# A nanobody against the strand edge of HxsD

The binder covers an exposed strand of HxsD, a His-Xaa-Ser system protein from Alphaproteobacteria, together with the helix beside it. All structures and binding outcomes here are computed rather than measured.

Target: MTNLGGGIVVDFAEGLFAPEAFKRAAYALMARASVTIEPKDGWISCRLAPVGEQDLAALEADFRREVLDQDLRISTERDTEGVRNLILGLAFSRVGSDG

Starting nanobody: QVKLQQSGGGLVQPGGSLRLSCAASESLSSIKKRGWYRQAPGNQRELVATITSRGIINYADSVKGRFTISRDNAKNTVYLQMNNLEPGDTAVYYCNLIIQRDRYSSSYYWGQGTQVTVSS

Backbone model:
């Protein structure tokens, strides 16, 4: 029974982080909480239902940290892919130009 | 660390009174609003009363004049005094704390719930 009692809801403004970051963060914390993610009227609402006894403030802080970490990983993945594609594009252009 | 502990509640006859308490640690310095909600079986959770950090109080129409919300900021505790209880007040009562972490995010801490039963 994952009721609201004894848990936390964290609302983030829509667009603050990549939507996938919330899913990844929820998965990373699945041993400590059951996480439900819902978009609501310009917000992403994350309901954390603790598994067992948890320090709620620590759980919130860890979830927020995980969301940020996952969002940065997603951004890094995109930036690295973009740099790789640019390098390949430049290399391909140089090879084609040189002959 | 932070613990949101509810107390009070129980079984009472119509016309009776109960006082609910909800305590948290001082580490929740960013509390914007504290509130009481209730949920009867088969119903949606409904607002009962709120009090903001500035002392602005709001009550559901169904409890005005009978219920009083108050707080003790030194103890990080919010109270709900319930007088002239009616069978329709039977529900699980939840306290919550609303914390504004920044302009783009908020956190809602929910108590474990306490049963209030008004029965003949």
């Amino acid at each position: 029974m994952t009721n609201l009692g004894g848990g936390i809801v964290v609302d983030f403004a829509e667009g603050l982080f990549a939507p996938e970051a919330f899913k990844r963060a929820a998965y990373a914390l699945m041993a400590r909480a059951s996480v439900t993610i819902e978009p609501k009227d310009g917000w992403i609402s994350c309901r954390l239902a603790p598994v067992g006894e948890q320090d709620l403030a620590a759980l919130e802080a860890d979830f927020r940290r995980e969301v940020l970490d996952q969002d940065l990983r997603i951004s890094t993945e995109r930036d690295t892919e973009g740099v790789r594609n640019l390098i390949l594009g430049l290399a391909f252009s140089r090879v084609g130009s040189d002959g | 660390q932070v613990k949101l502990q509810q107390s009070g509640g129980g079984l009472v006859q119509p016309g009776g009174s109960l006082r609910l308490s909800c305590a948290a640690s001082e580490s929740l310095s960013s509390i914007k609003k504290r509130g009481w909600y209730r949920q009867a079986p088969g119903n949606q959770r409904e607002l009962v009363a709120t009090i903001t950090s500035r002392g602005i109080i709001n009550y559901a129409d169904s409890v005005k004049g009978r219920f009083t919300i108050s707080r003790d900021n030194a103890k990080n505790t919010v109270y709900l005094q319930m007088n002239n209880l009616e069978p329709g007040d039977t529900a699980v009562y939840y306290c919550n704390l609303i914390i504004q972490r920044d302009r783009y995010s908020s956190s809602y801490y929910w108590g474990q719930g306490t049963q209030v039963t008004v029965s003949s």

Numbering is sequential along each chain, without an antibody scheme. The binder's CDR3 and the framework after it form backbone hydrogen bonds with target G6, G7, V9, D11 and A13, while CDR3 side chains reach the target helix at L56, A57, E60 and R64. Substitutions are always in the binder, and each variant is built on the running best, initially the starting design.

## The CDR3 strand

Problem: Binder Y104 rests against target A13 and L16, with a backbone bond to A13. Binder S105 touches target F12 and hydrogen-bonds to R64. Does Y104S/S105A sacrifice predicted binding strength?

Solution: No, predicted strength is roughly preserved, and the starting design stays. The pose changes, however: S104 bonds to target D11 and R64, while A105 only grazes the surface. The tie therefore says little about the original contacts.

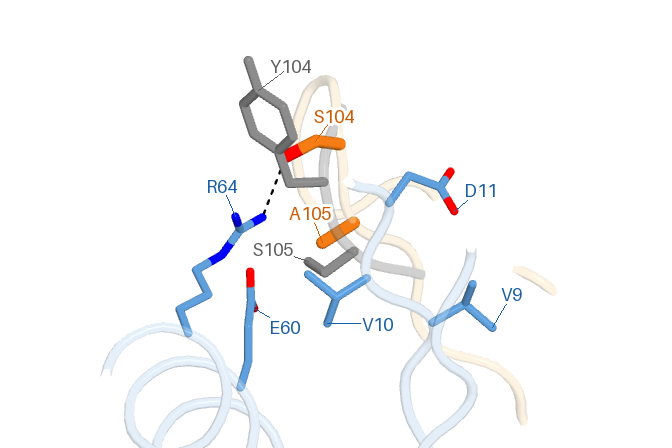
Y104S/S105A near target V9, V10, D11, E60 and R64, with the old binder overlaid on the new pose; old side chains are gray, new ones orange and target residues blue. These views use one predicted model apiece and draw its polar contacts as dashes; the text follows the consensus of the predictions, so the two can differ.

Problem: Binder S106 pairs its backbone with target D11, and binder S107 hydrogen-bonds to target E60 and R64. How does S106E/S107G compare with the running best in predicted affinity?

Solution: It falls far short, and the model cannot place it reliably. Glutamate may be repelled by target D11, while glycine removes a hydroxyl and loosens the strand.

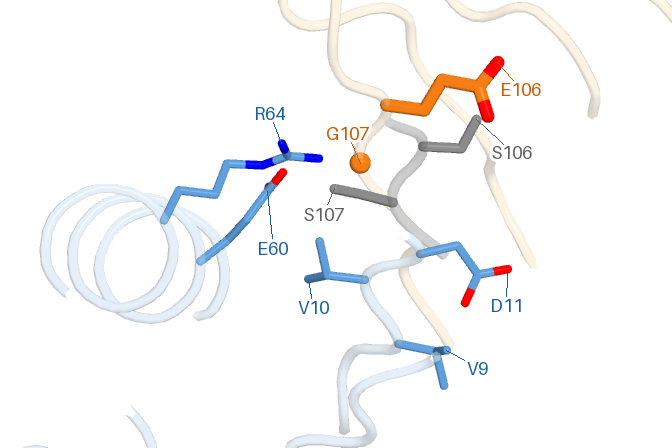
S106E/S107G overlaid on the earlier pose, near target V9, V10, D11, E60 and R64.

Problem: Binder S30, in CDR1, has no lasting target contact. Binder Y108 lies against target V9 and D11, with a backbone bond to V9. With S30G/Y108K, is the binder predicted to hold on any differently?

Solution: Yes, it is predicted to hold on better, and this becomes the running best. K108 keeps the backbone bond, binder S106 gains one to target R64, and G30 stays off the target. Lysine plausibly suits the nearby acidic D11, though neither substitution is tested alone.

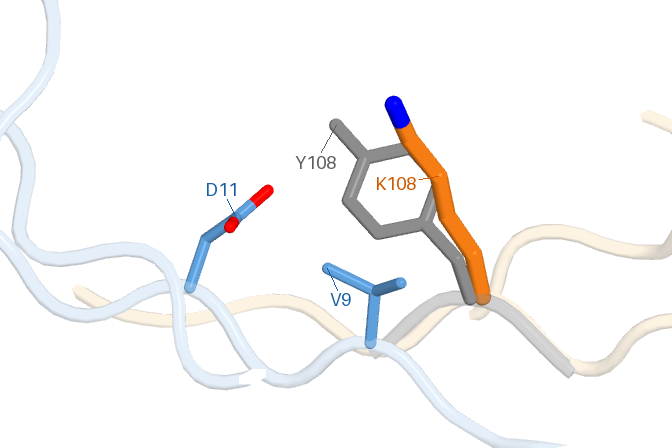
Y108K beside target V9 and D11.

Problem: Binder R103 just brushes target W43, S105 contacts target F12 and R64, and S106 makes backbone bonds to target D11 and R64. How does R103K/S105P/S106K change predicted binding?

Solution: It erodes predicted binding severely. P105 has a backbone bond to R64, but neither lysine keeps a stable contact, and pairing with target D11 and A13 disappears despite a few gains elsewhere. Proline may distort the strand.

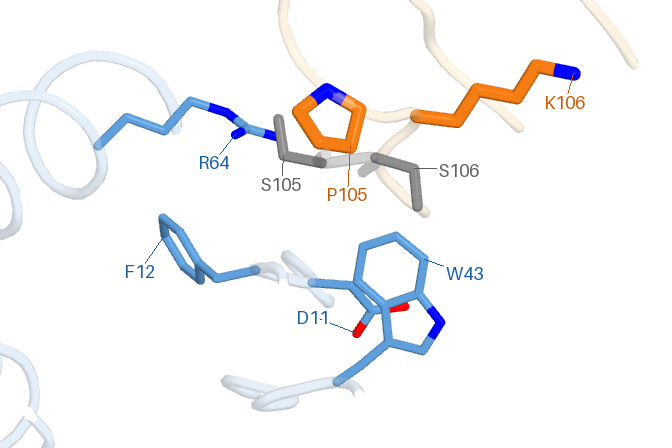
S105P/S106K near target D11, F12, W43 and R64.

## Where CDR3 meets the helix

Problem: Binder S107 bonds to target E60 and R64, and K108 pairs with target V9. Binder Y109 covers target L56, A57 and E60, hydrogen-bonding to E60. Does S107E/K108R/Y109S sacrifice predicted strength?

Solution: Yes, predicted strength drops sharply, and no dependable pose emerges. Likely causes are an acid placed beside target E60 and the loss of the ring covering the helix.

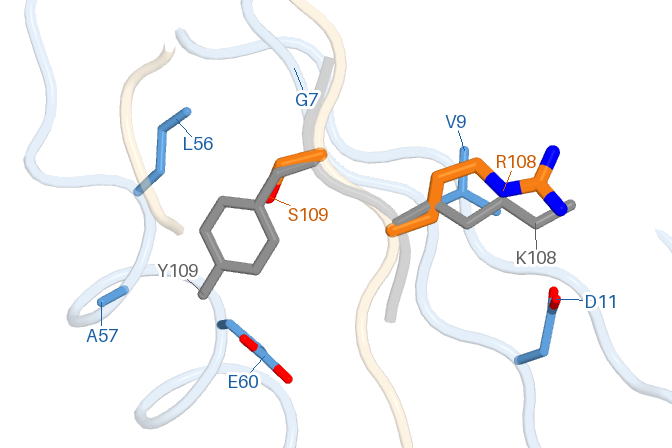
K108R/Y109S overlaid on the earlier pose, near target G7, V9, D11, L56, A57 and E60.

Problem: Binder R101 forms a salt bridge with target E60 and leans on R64 despite their like charges. Binder S105 touches target F12 and R64, and Y109 covers the helix. How does R101N/S105H/Y109L compare in predicted affinity?

Solution: It falls well below the running best, and its placement is uncertain. Asparagine cannot form the salt bridge and leucine lacks tyrosine's hydroxyl, so two links to target E60 are probably lost together.

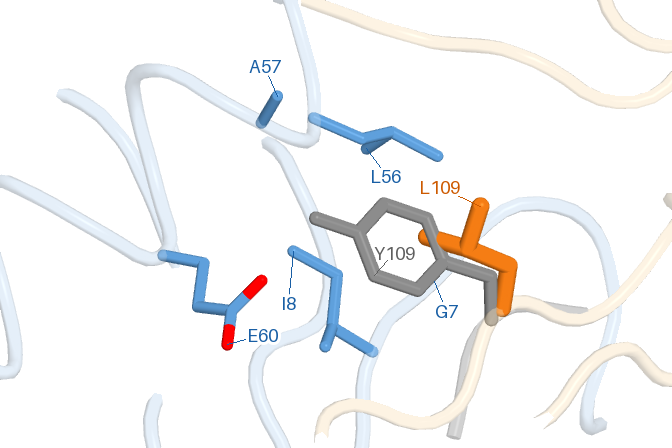
Y109L overlaid on the earlier pose, near target G7, I8, L56, A57 and E60.

Problem: Binder S105 meets target F12 and R64 beside S106, whose backbone bonds to target D11 and R64. With S105G/S106A, is the predicted hold any different?

Solution: Yes, the binder is predicted to lose much of its hold. A106 keeps both backbone bonds, but G105 only skims D11 and R64. Binder Y94 and Y104 also stop nestling against target G5 and A13, respectively. Lost packing and glycine's flexibility may contribute, though the contacts only partly explain so large a drop.

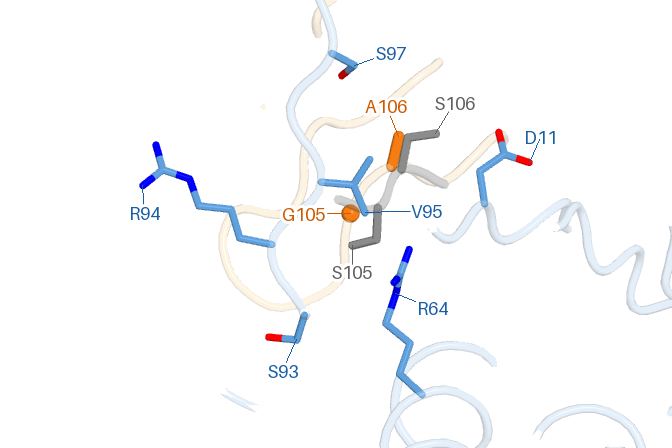
S105G/S106A, with the old binder overlaid on the new pose, near target D11, R64, S93, R94, V95 and S97.

Problem: Binder S105 touches target F12 and R64, S107 bonds to target E60 and R64, and Y109 lies over target L56, A57 and E60. What does S105L/S107G/Y109H do to predicted binding?

Solution: It erodes predicted binding heavily, leaving no trustworthy pose. Removing two hydroxyls that bond to E60 is a plausible cause, and leucine's own effect cannot be separated out.

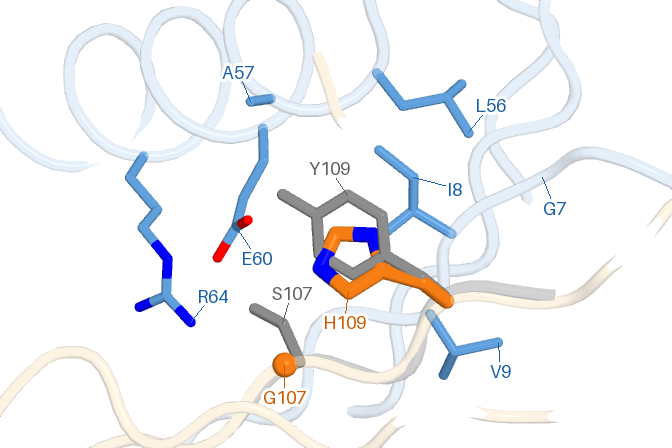
S107G/Y109H overlaid on the earlier pose, near target G7, I8, V9, L56, A57, E60 and R64.

## Along the target strand

Problem: Binder D102 makes no persistent contact, S105 meets target F12 and R64, and S106 has backbone bonds to target D11 and R64. Does D102S/S105I/S106Y sacrifice predicted strength?

Solution: No, predicted strength improves, giving a new running best. I105 settles against target F12 and L16, and Y106 reaches target W43 while still pairing with D11. S102 remains free. Binder S107 sits closely against target E60 but loses its bond to R64. Added nonpolar contact probably outweighs the lost hydrogen bonds, and branched isoleucine also suits a strand.

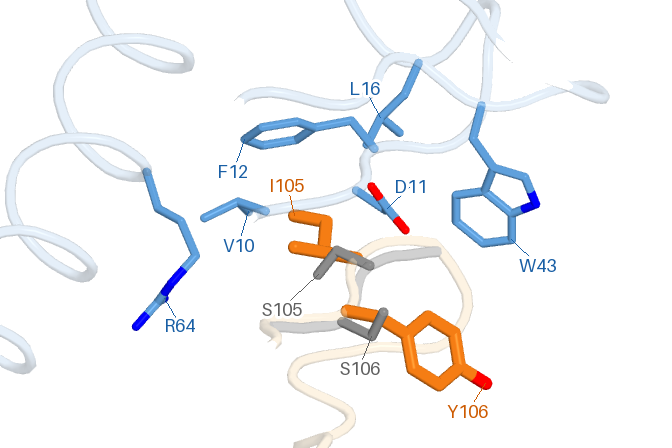
S105I/S106Y near target V10, D11, F12, L16, W43 and R64.

Problem: Binder R101 bridges to target E60, Y104 rests on target A13 and L16, and Y106 meets target D11 and W43. How does R101V/Y104D/Y106K compare in predicted affinity?

Solution: It falls short of the running best. D104 and K106 keep their predecessors' contacts, but V101 touches only target R64, and binder Y109 loses its hydrogen bond to E60. The weakened link to E60 may be responsible.

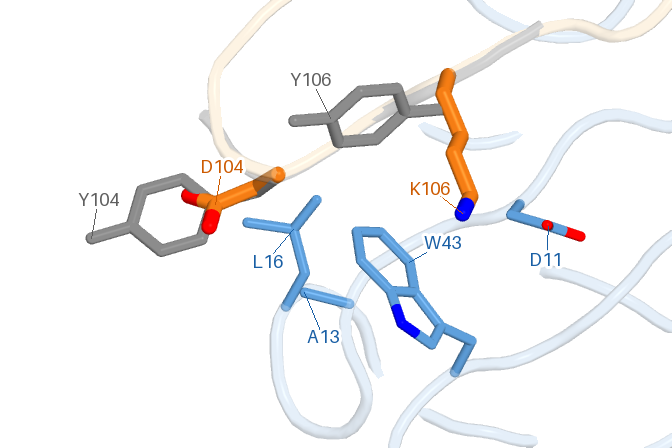
Y104D/Y106K near target D11, A13, L16 and W43.

Problem: Binder R101 contacts target E60 and R64, while Y106 pairs with target D11 and lies against W43. With R101H/Y106P, does the predicted hold change?

Solution: Yes, the predicted hold is far weaker, with no settled pose. Proline has no backbone NH to offer D11, and the shorter, mostly neutral histidine is unlikely to preserve the salt bridge.

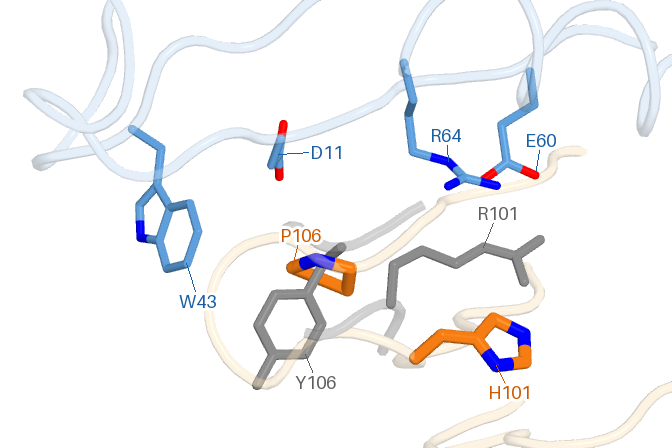
R101H/Y106P overlaid on the earlier pose, near target D11, W43, E60 and R64.

Problem: Binder Y106 meets target D11 and W43. In the running best, K108 pairs with target V9 and also forms a salt bridge with D11, while Y109 contacts target I8 as well as the helix. How does Y106L/K108W/Y109K change predicted binding?

Solution: It erodes predicted binding greatly, and the complex cannot be modelled with confidence. Tryptophan gives up the charge facing D11, and lysine probably fills Y109's largely nonpolar site poorly.

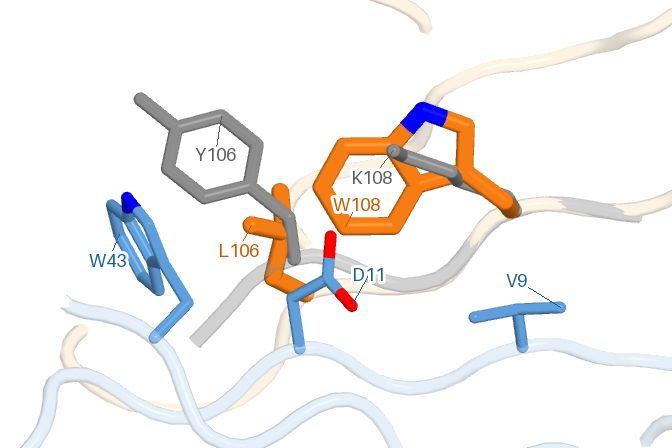
Y106L/K108W overlaid on the earlier pose, near target V9, D11 and W43.

Problem: Binder Y104 contacts target A13 and L16, and K108 bonds to target V9 and D11. Does Y104M/K108I sacrifice predicted strength?

Solution: Yes, a great deal of predicted strength is sacrificed. The binder moves: M104 meets target P19, P39 and I44, while I108 meets target A26, Y27 and M30 and pairs with V35. Exchanging polar groups for nonpolar ones may leave the original site less distinctly preferred.

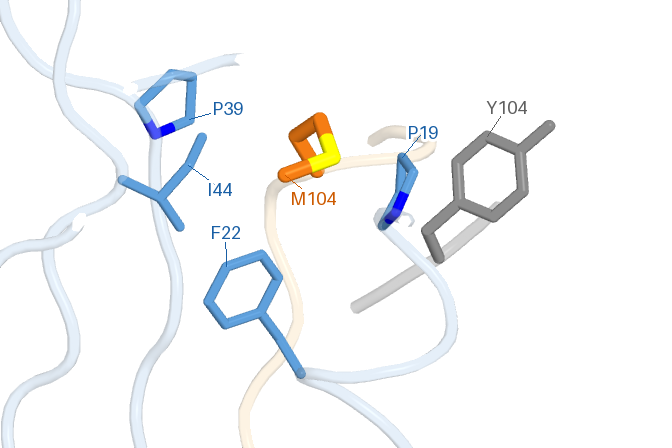
Y104M, with the old binder overlaid on the new pose, near target P19, F22, P39 and I44.

## Around the interface: CDR2 and the base of CDR3

Problem: Neither binder R54, in CDR2, nor I98, in CDR3, touches the target consistently. How does R54G/I98T compare in predicted affinity?

Solution: It outperforms the running best in the prediction and takes its place. Neither new residue makes a lasting target contact, so contacts do not explain the gain. An effect on the binder's own loop shapes is possible.

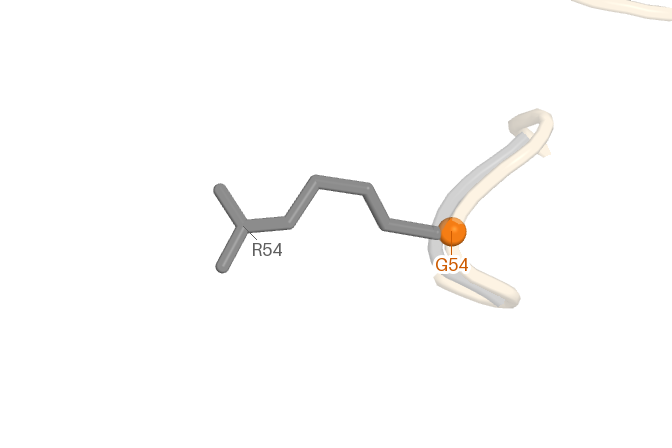
R54G, with no target residue close enough to be drawn.

## CDR3 between helix and sheet

Problem: Binder R101, S107 and Y109 all bond to target E60. With R101F/S107W/Y109F, is the binder predicted to hold on any differently?

Solution: Yes, its predicted hold is much poorer, and the pose shifts. F101 meets target K23, W107 meets target P19, K23, I37 and P39, and F109 has no stable partner. Losing all three polar links to E60 likely matters, as may tryptophan's bulk.

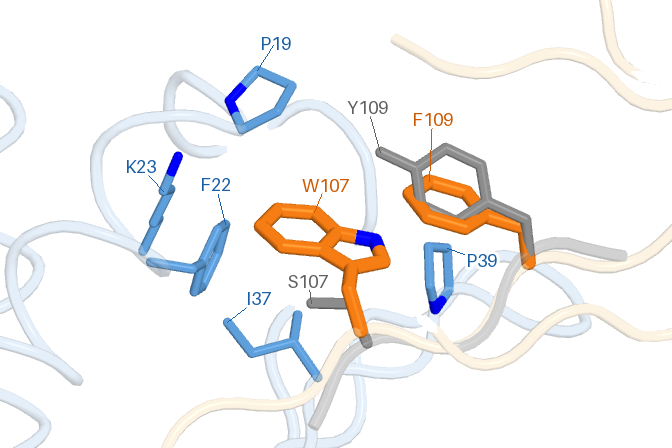
S107W/Y109F, with the old binder overlaid on the new pose, near target P19, F22, K23, I37 and P39.

Problem: Binder R101 bridges to target E60, Y104 lies against target A13 and L16, and Y106 meets target D11 and W43. What does R101N/Y104I/Y106R do to predicted binding?

Solution: It erodes predicted binding substantially. I104 and R106 keep the old contacts, adding target F17 and a salt bridge with D11, respectively. Binder I105 exchanges target L16 for F17 and R64. N101 touches only R64, so the missing bridge to E60 is again a suspect.

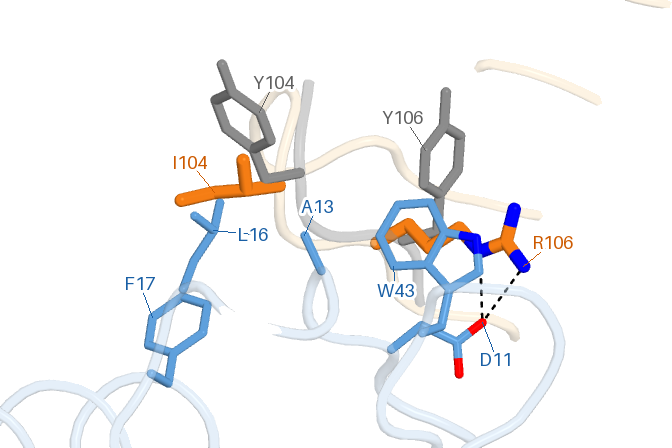
Y104I/Y106R near target D11, A13, L16, F17 and W43.

Problem: Binder Y104 and Y106 pair with target A13 and D11, their rings meeting L16 and W43. Does Y104F/Y106I sacrifice predicted strength?

Solution: No, predicted strength is about the same, and the running best stays. Both replacements reproduce the old contacts, suggesting that neither hydroxyl is essential and that position 106 need not be aromatic.

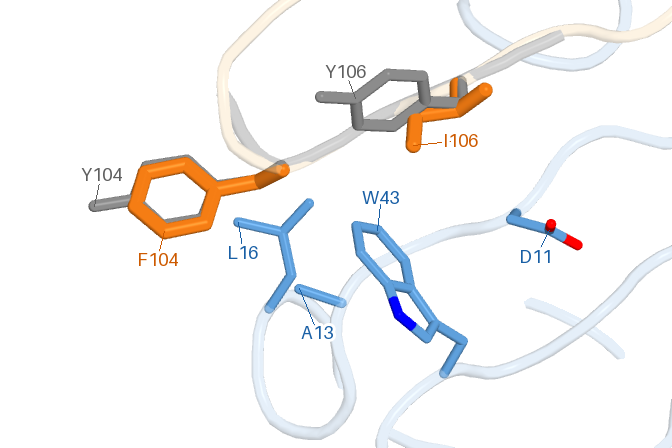
Y104F/Y106I near target D11, A13, L16 and W43.

## What the target wants

The best design overall carries S30G/Y108K, D102S/S105I/S106Y and R54G/I98T. It is predicted to bind far better than the start, with a confidently modelled interface.

Final nanobody: QVKLQQSGGGLVQPGGSLRLSCAASESLSGIKKRGWYRQAPGNQRELVATITSGGIINYADSVKGRFTISRDNAKNTVYLQMNNLEPGDTAVYYCNLTIQRSRYIYSKYWGQGTQVTVSS

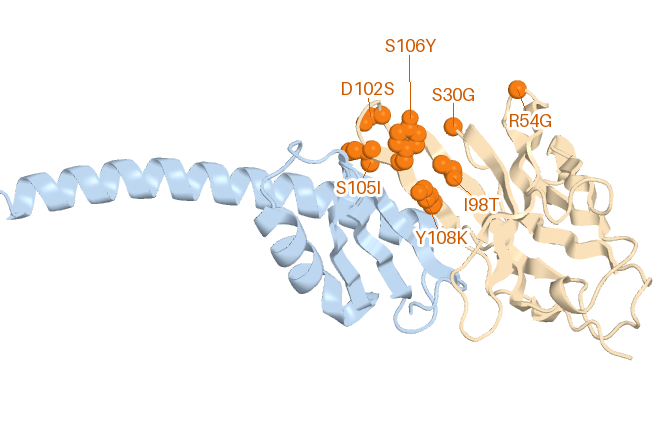
The final complex, with the target pale blue, the binder pale orange and side chains that differ from the start as orange spheres.

The predictions favor an unbroken strand pairing, joining the backbones of binder 104, 106, 108, 110 and 111 to target A13, D11, V9, G7 and G6. Along it they favor nonpolar side chains: tyrosine or phenylalanine at 104 against target A13 and L16, isoleucine at 105 against F12 and L16, and tyrosine or isoleucine at 106 against W43. Lysine at 108 complements target D11.

On the helix, they favor surrounding target E60 with binder R101, a small hydroxyl-bearing S107, and Y109, whose ring also covers target I8, L56 and A57. Every variant that replaces one of these three fares worse, though always alongside other substitutions. With the same caution, the predictions argue against proline or glycine at binder positions 105 to 107, acids facing target D11 or E60, and nonpolar replacements for binder K108.